Mutations in a minibinder against an ABC transporter domain-containing protein

The target is an ABC transporter domain-containing protein from Bilateria, possibly a single domain of it: MPASNMTALQAVVDVDTERKELEHLAEELAGNDDDESQEKLMDIYERLDDMDASLAEKRAAEILHGLGFTKTMQMKACKDFSGGWRMRIALARALYLKPSLLLLDEPTNHLDLEACVWLEGELSKYKRTLLIVSHSQDFMNGVCTNIIHLFQKKLVYYTGNYDQFVKTRIELLENQMKRYNWEQAQLQHMKVHHFKLVSFTYFAGNV

The starting minibinder is: EMTRAEIIAEAIRDVLSLFHGIPADNIRVRVYPADDDDDDDDDGLRIEVELDGDEPLEVMAAGSLRPYPAR

A model of the two together, with the target as the first chain:
């Protein structure tokens, strides 16, 4: 959760706990003069330099800008935003961190059209596992590669985007009705849960 | 009737098992309310994914994670 007194920009940068832990450890080790502590400190500085910590604010600012935050808004405390804007900050934190598994629950509900288009572009490039719950057909078509449908208390998996899922469901329903008789169970009783899946094994990239 | 948290946990386990080849017995998914704090206005979920023999997966959730029947 973003802290109420941190600025929006700081709240996004602060999500990187690995960098924060390394910076904290470096501060502790800097007070010691023994050879082991100084060797560890050098390793930590190398790691921090590889993370390019000096550009952290630039990355965070670019994400917040894409989600509709002006420079002035980025310097405002999180507590001064409405719930909808605070949800955008949470989304920005998630995008900044680039986690191995990212779950987005109705991410477009509080976004204007321009932010939705920006978000669609960013998520289309996301290389790790992305799970999205959405009712927006256009958004799912632009981002998702697989659809998970909650049907009769089971998760049923379809390859392709939302348009392909709908075609597949219609064909299955038509074949069921054609075969033996009209059945009472219908598709209208379920919410659809939609997921983007980036295929990745432990030792290979996407295929 | 499944809760939204249970649906999400099952989906995560299934995705990791079916598409990443991780045995289901090696996957432990826990979903917690994010409002263990005093802040009732934040309705996020904290999700932890543990894999036997590996570092825990870095997982993050964002958006409106309300129970399935609520709108």
């Amino acid at each position: 959760m973003p802290a109420s007194n941190m600025t929006a920009l700081q709240a996004v940068v602060d999500v990187d706990t690995e960098r924060k832990e390394l910076e904290h450890l470096a501060e502790e080790l800097a007070g010691n003069d023994d050879d082991e502590s100084q060797e560890k400190l050098m390793d930590i500085y190398e790691r921090l330099d590889d993370m390019d910590a000096s550009l952290a604010e630039k990355r965070a600012a670019e994400i917040l800008h894409g989600l509709g935050f002006t420079k002035t808004m980025q310097m405002k405390a999180c507590k001064d935003f409405s719930g909808g804007w605070r949800m955008r900050i949470a989304l920005a934190r998630a995008l900044y961190l680039k986690p191995s598994l990212l779950l987005l629950d109705e991410p477009t509900n509080h976004l204007d059209l321009e932010a939705c288009v920006w978000l669609e572009g960013e998520l289309s490039k996301y290389k790790r596992t992305l799970l999205i719950v959405s009712h927006s057909q256009d958004f799912m078509n632009g981002v998702c590669t697989n659809i998970i449908h909650l049907f009769q208390k089971k998760l049923v998996y379809y390859t392709g985007n939302y348009d392909q899922f709908v075609k597949t469901r219609i064909e299955l329903l038509e074949n069921q009705m054609k075969r033996y008789n009209w059945e009472q169970a219908q598709l209208q009783h379920m919410k659809v849960h939609h997921f983007k899946l980036v295929s990745f094994t432990y030792f290979a990239g996407n295929v | 009737e499944m809760t939204r948290a249970e649906i999400i946990a099952e989906a995560i386990r299934d995705v990791l098992s079916l598409f990443h080849g991780i045995p289901a017995d090696n996957i432990r998914v826990r979903v917690y309310p994010a409002d263990d704090d005093d802040d009732d206005d934040d309705d996020g979920l904290r999700i932890e994914v543990e894999l036997d023999g590996d570092e825990p997966l870095e997982v993050m959730a964002a958006g409106s994670l309300r129970p399935y029947p609520a709108r």

All structures and binding effects here are predicted by a model, and none is an experimental finding.

1. We begin with R4H+H20T in the binder, which is predicted to destabilize the complex. In the starting design, our baseline, R4 on the first helix forms a salt bridge with target D105, and H20 hydrogen-bonds to target T129. The mutant cannot be placed reliably on the target. Shorter side chains may fail to make these links, but we cannot tell which mutation matters.

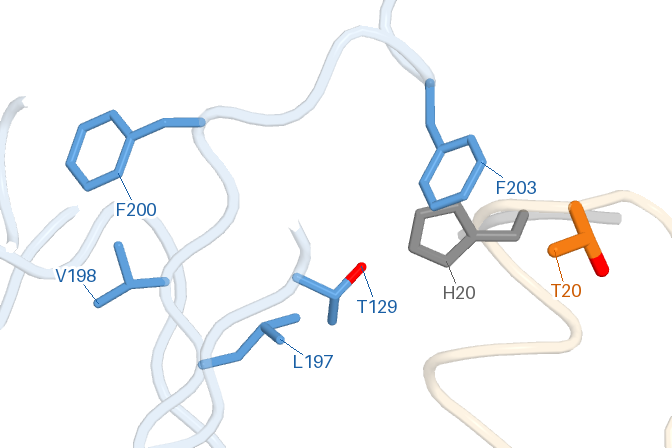
H20T beside target T129, L197, V198, F200 and F203, with the old side chain gray, the new one orange and target residues blue. Here and below, any dashes link polar atoms that lie close in one sampled model; the discussion ignores those that don't recur across predictions.

2. For D42T+A62V, the predicted effect is positive. Binder position 62 lies on the third strand, whose backbone pairs with the target's. Alanine rests against target L91, while valine also reaches M87, A90 and L104 and keeps the pairing, so it probably fills this hydrophobic pocket better. In a binder loop, T42 settles against target G83 and may share the credit. This mutant becomes the baseline.

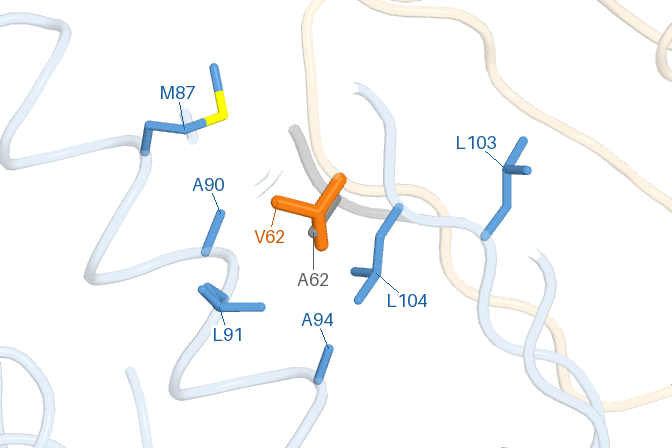
A62V among target M87, A90, L91, A94, L103 and L104.

3. E10V+V49L is predicted to destabilize the complex. On the binder's helix, V10 lies against target L155 just as glutamate did, though valine generally suits a helix less well. On the second strand, L49 loses valine's faint contact with target L101, and binder E58 comes away from target L97. Neither hydrophobic replacement finds a new partner, and we keep the baseline.

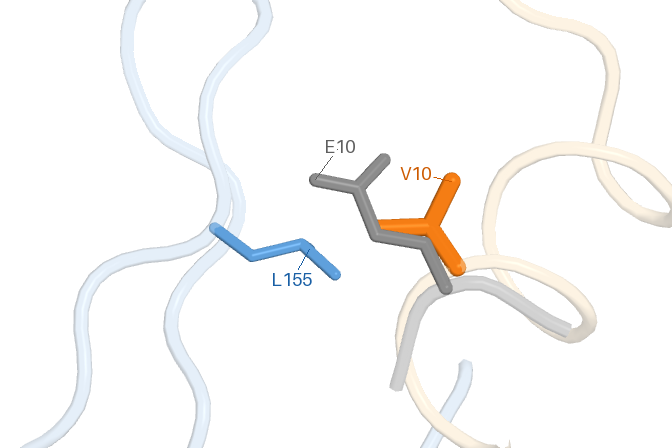
E10V next to target L155.

4. With E58R+Y68V, the predicted effect is negative. Binder E58 sits just before the third strand and, in this baseline, forms a salt bridge with target R128. Arginine preserves the backbone bonds and the contacts with target L97 and P99, but its positive charge cannot make that bridge, which plausibly contributes. Binder position 68 has no lasting target contact in either form.

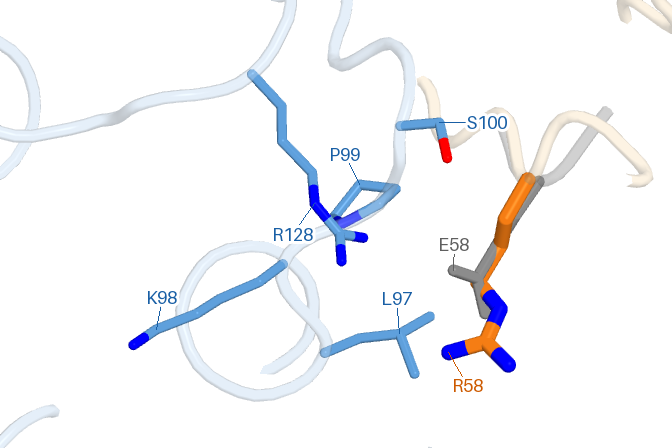
E58R with target L97, K98, P99, S100 and R128.

5. E1D+M60I is predicted to destabilize the complex strongly. From the third strand, binder M60 extends among target V15, R93, A94, L97 and P99. Isoleucine picks up L102 but loses V15 and R93, suggesting that a shorter, branched chain cannot span this pocket. The bridge from binder E58 to target R128 also goes, and a new one from binder D1 to target K153 does not rescue the mutant.

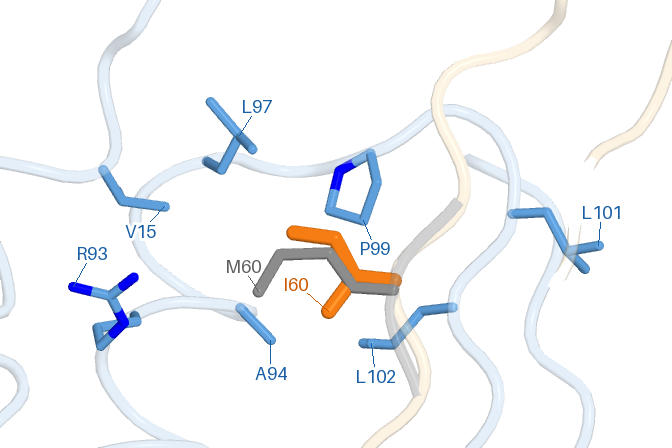
M60I amid target V15, R93, A94, L97, P99, L101 and L102.

6. F19N+D41P is predicted to stabilize the complex. On the binder's helix, F19 leans on target N146, whereas N19 hydrogen-bonds to target T129, taking over from binder H20. In the loop, D41 has no steady partner, but P41 sits against target G83. Proline may also stiffen this aspartate-rich stretch. Either mutation could account for the gain, and both enter the baseline.

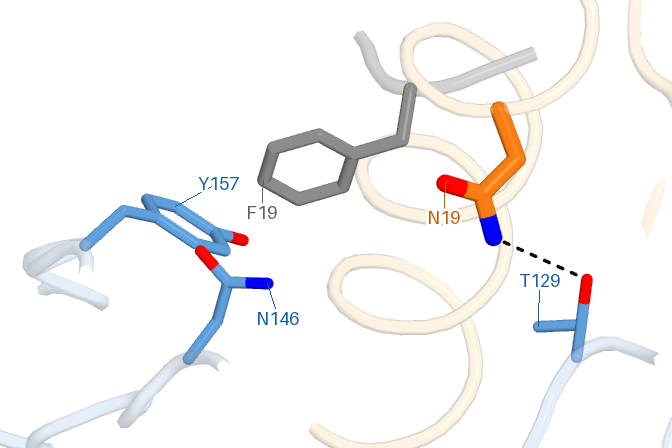
F19N near target T129, N146 and Y157.

7. For D40F+E58I+G63E, the predicted effect is strongly negative. In the binder's loop, F40 turns a marginal contact into packing with target A11, C78, I89 and R93. However, binder I58 loses target L97, and E63 on the third strand puts a negative charge beside target D105. Binder M60 also loses target V15, and L65 its backbone bond to D105. Charge repulsion and poorer packing along the strand may outweigh whatever phenylalanine offers.

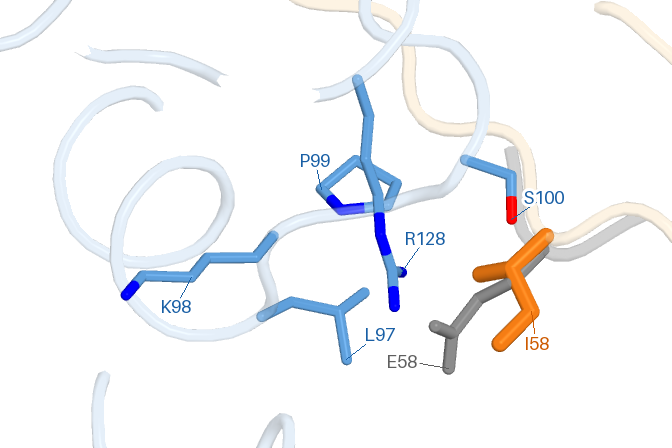
E58I with target L97, K98, P99, S100 and R128.

8. E58I+A61W is predicted to destabilize the complex by a wide margin. Again binder I58 keeps its backbone bonds but gives up target L97. On the strand, A61 only grazes target L103, while W61 presses against both L103 and D105, and binder I47 loses its own contact with L103. The large ring may crowd its neighbors, although E58I, shared with the previous mutant, is equally suspect.

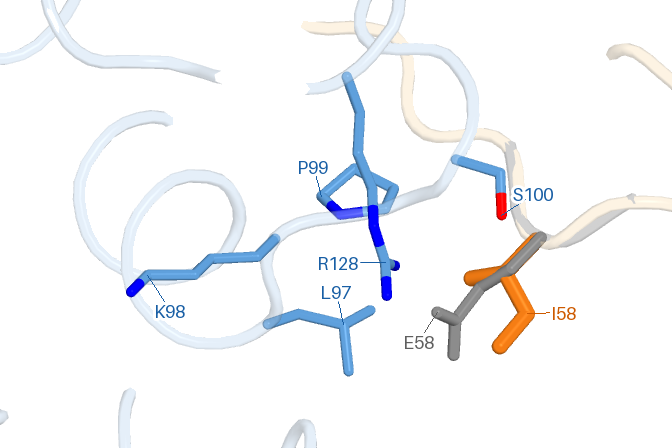
E58I alongside target L97, K98, P99, S100 and R128.

9. T42D+M60P has a large negative predicted effect. No dependable binding arrangement emerges, so we can only reason from the baseline. Proline at binder position 60 lacks both methionine's reach and the backbone NH used in pairing with target L101 and L103. Restoring aspartate at 42 also replaces a threonine that now lies against target R86 and M87. The broken strand pairing is the likelier cause.

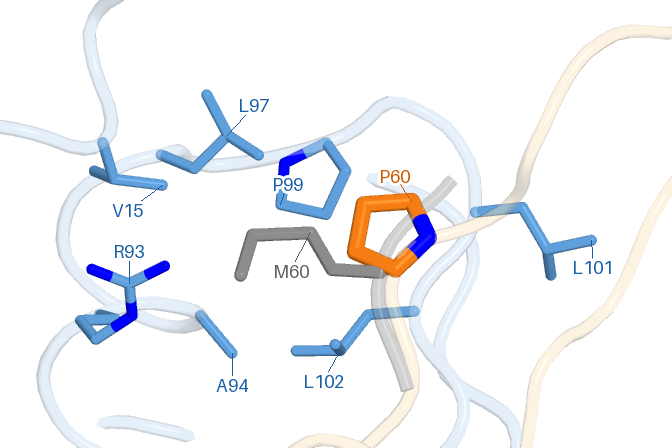
M60P with target V15, R93, A94, L97, P99, L101 and L102.

10. E58F+S64T is predicted to destabilize the complex. Binder F58 retains glutamate's contacts with target L97 and P99, along with its backbone bonds, and position 64, just past the strand, still only brushes target D105. The visible change is nearby, where binder M60 loses target V15 and R93. Perhaps the aromatic ring disturbs how methionine sits.

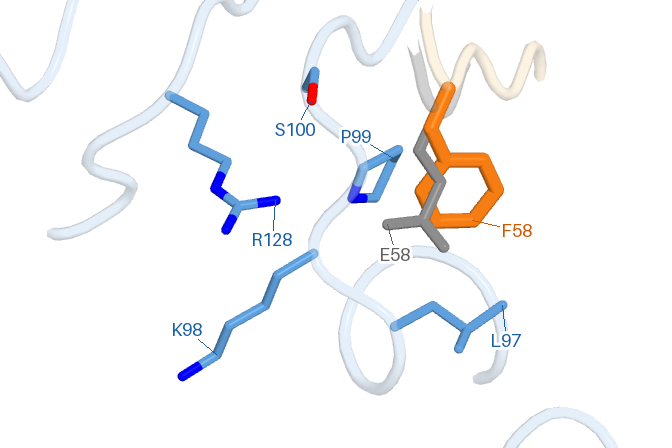
E58F beside target L97, K98, P99, S100 and R128.

11. With A11K+H20N, the predicted effect is sharply negative. Binder A11 faces target L131, I148, L155 and Y157 from the helix, touching them lightly. Lysine contacts only L155 of these, and binder I7 loses target L150, although L18 gains target Y157. Binder N20 gives up a faint contact with target T129. A long, charged chain probably fits poorly against this largely hydrophobic surface.

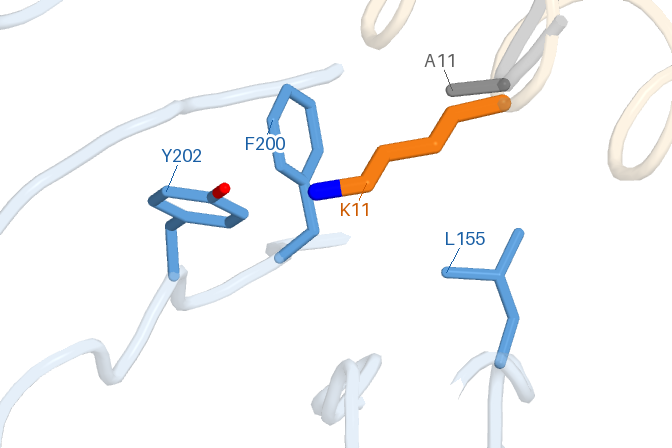
A11K with target L155, F200 and Y202, the old binder laid onto the new pose.

12. E1N+L57F+L65V is predicted to destabilize the complex. In the loops flanking the binder's third strand, F57 loses leucine's contact with target S100, and V65 stays against target D105 but drops the backbone bond to it. N1 changes little. Binder I12, I47 and E58 lose target L101, L103 and P99 respectively, while M60 gains L102, suggesting a looser fit overall.

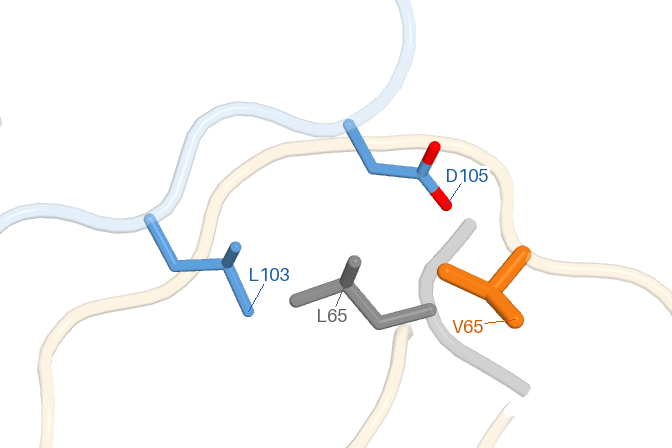
L65V near target L103 and D105.

13. For I7E+P41F+M60R, the predicted effect is negative. The binder shifts on the target. Its R60 brings a positive charge close to target R93 and loses V15 and L97, while E7 on the helix keeps target L150 but loses L155. Charges probably suit neither site. In the loop, F41 trades target G83 for C78, R86, I89, A90 and R93, yet the baseline stands.

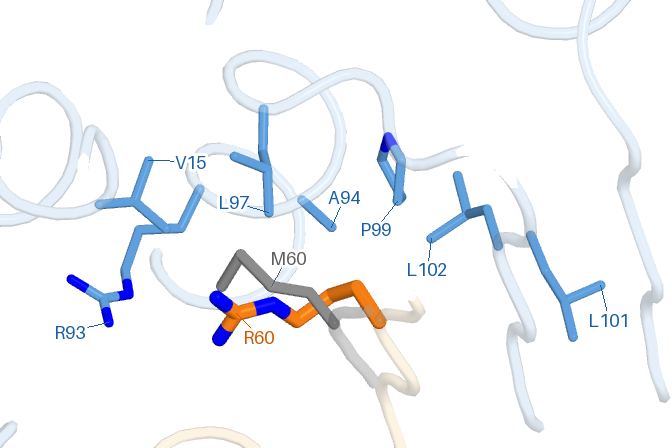
M60R among target V15, R93, A94, L97, P99, L101 and L102.

14. I12T+D40F+A61V is predicted to stabilize the complex. Binder F40 nestles against target A3, C78, I89, A90 and R93, much the same patch phenylalanine found in mutants 7 and 13. V61 firms up the contact with target L103, and valine generally favors strands. There are apparent costs: T12 loosens the helix's hold on target L101 and L103, binder I47 loses L103, and L65 leaves target D105 as binder D43 brings a like charge near it. The new packing plausibly outweighs these, and all three mutations join the baseline.

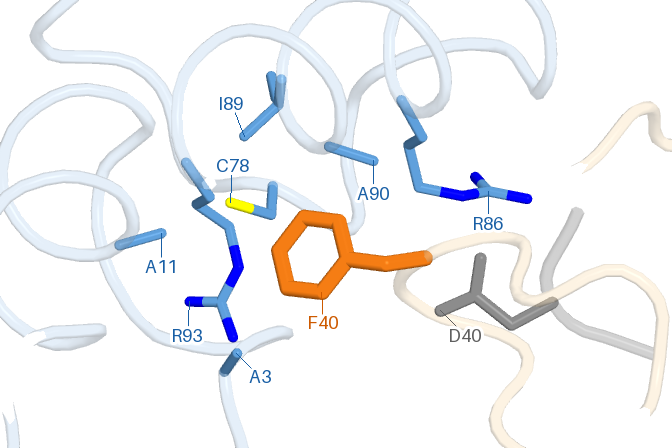
D40F with target A3, A11, C78, R86, I89, A90 and R93, the old binder laid onto the new pose.

15. L18E+E58P+L65F has a negative predicted effect. Binder P58 is still modelled with backbone bonds to target S100 and L101, but no longer rests on L97 or P99. F65 loses the contact that leucine now makes with target G83, and helix position 18 has no steady partner before or after. Lost packing at either end of the strand is a reasonable explanation.

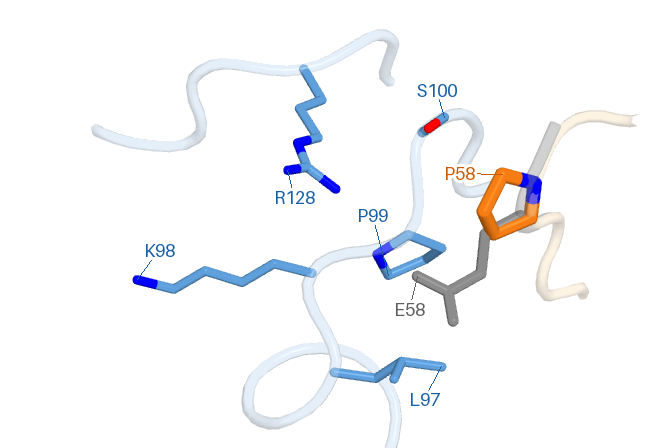
E58P with target L97, K98, P99, S100 and R128.

16. For D36P+D39P, the predicted effect is neutral. Binder position 36 stays clear of the target. P39 gives up aspartate's hydrogen bond to the backbone of target S4, but still lies against S4, adds A3 and keeps a backbone bond to R86. This part of the loop seems to tolerate proline, and the baseline is unchanged.

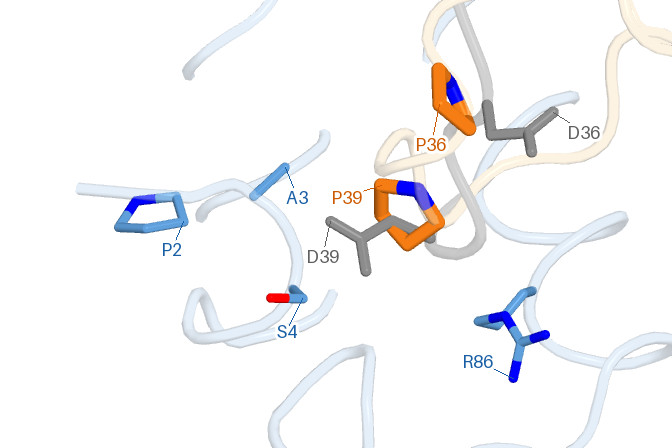
D39P and D36P with target P2, A3, S4 and R86.

17. M2G+L65V is predicted to destabilize the complex. Near the binder's N-terminus, G2 loses only a glancing contact with target K153, while V65 keeps target G83 and adds H110. These contacts do not explain the result, and neither mutation is kept.

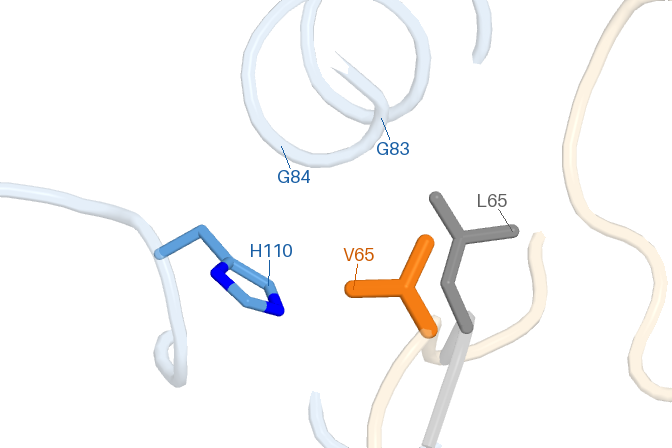
L65V near target G83, G84 and H110.

18. With E58P+P67R, the predicted effect is negative. Binder P58 retains target P99 this time but again loses L97, and position 67 in the tail has no stable target contact in either form. Proline's compact ring may cover less of the target than glutamate's longer chain does.

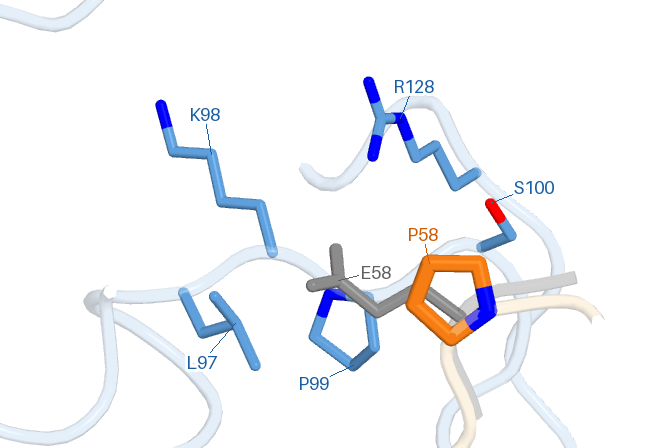
E58P beside target L97, K98, P99, S100 and R128.

The best design is mutant 14, carrying I12T+F19N+D40F+D41P+D42T+A61V+A62V. It has a confidently modelled interface and is predicted to stabilize the complex greatly relative to the start: EMTRAEIIAEATRDVLSLNHGIPADNIRVRVYPADDDDDFPTDGLRIEVELDGDEPLEVMVVGSLRPYPAR

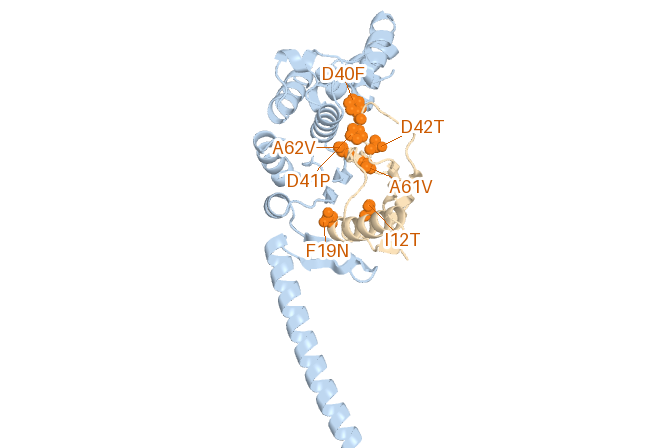
The whole final complex, with the target pale blue, the binder pale orange and side chains that differ from the start as orange spheres.

So what does this target want? Mutations always came in groups, so individual preferences remain inferences. The predictions favor a binder whose residues 58 to 64 pair their backbone with target S100, L101, L103 and D105. Along this stretch they favor long, uncharged methionine at 60, reaching target V15 and R93, and valines at 61 and 62, against target L103 and the pocket around L91. Glutamate at 58 and leucine at 65 are worth keeping, since every mutant replacing either has a negative predicted effect.

In the binder's loop, the predictions favor phenylalanine at 40 on the patch around target I89 and A90, followed by proline and threonine in place of aspartates. On the helix they favor small alanine at 11, hydrophobic side chains at 7 and 8, and polar partners for the target's polar groups: binder R4 for D105, D14 for Y157 and N19 for T129. They disfavor proline or isoleucine at binder position 60, charges at 7, 11 or 60, tryptophan at 61 and glutamate at 63, though a like charge near target D105 is tolerated from binder D43.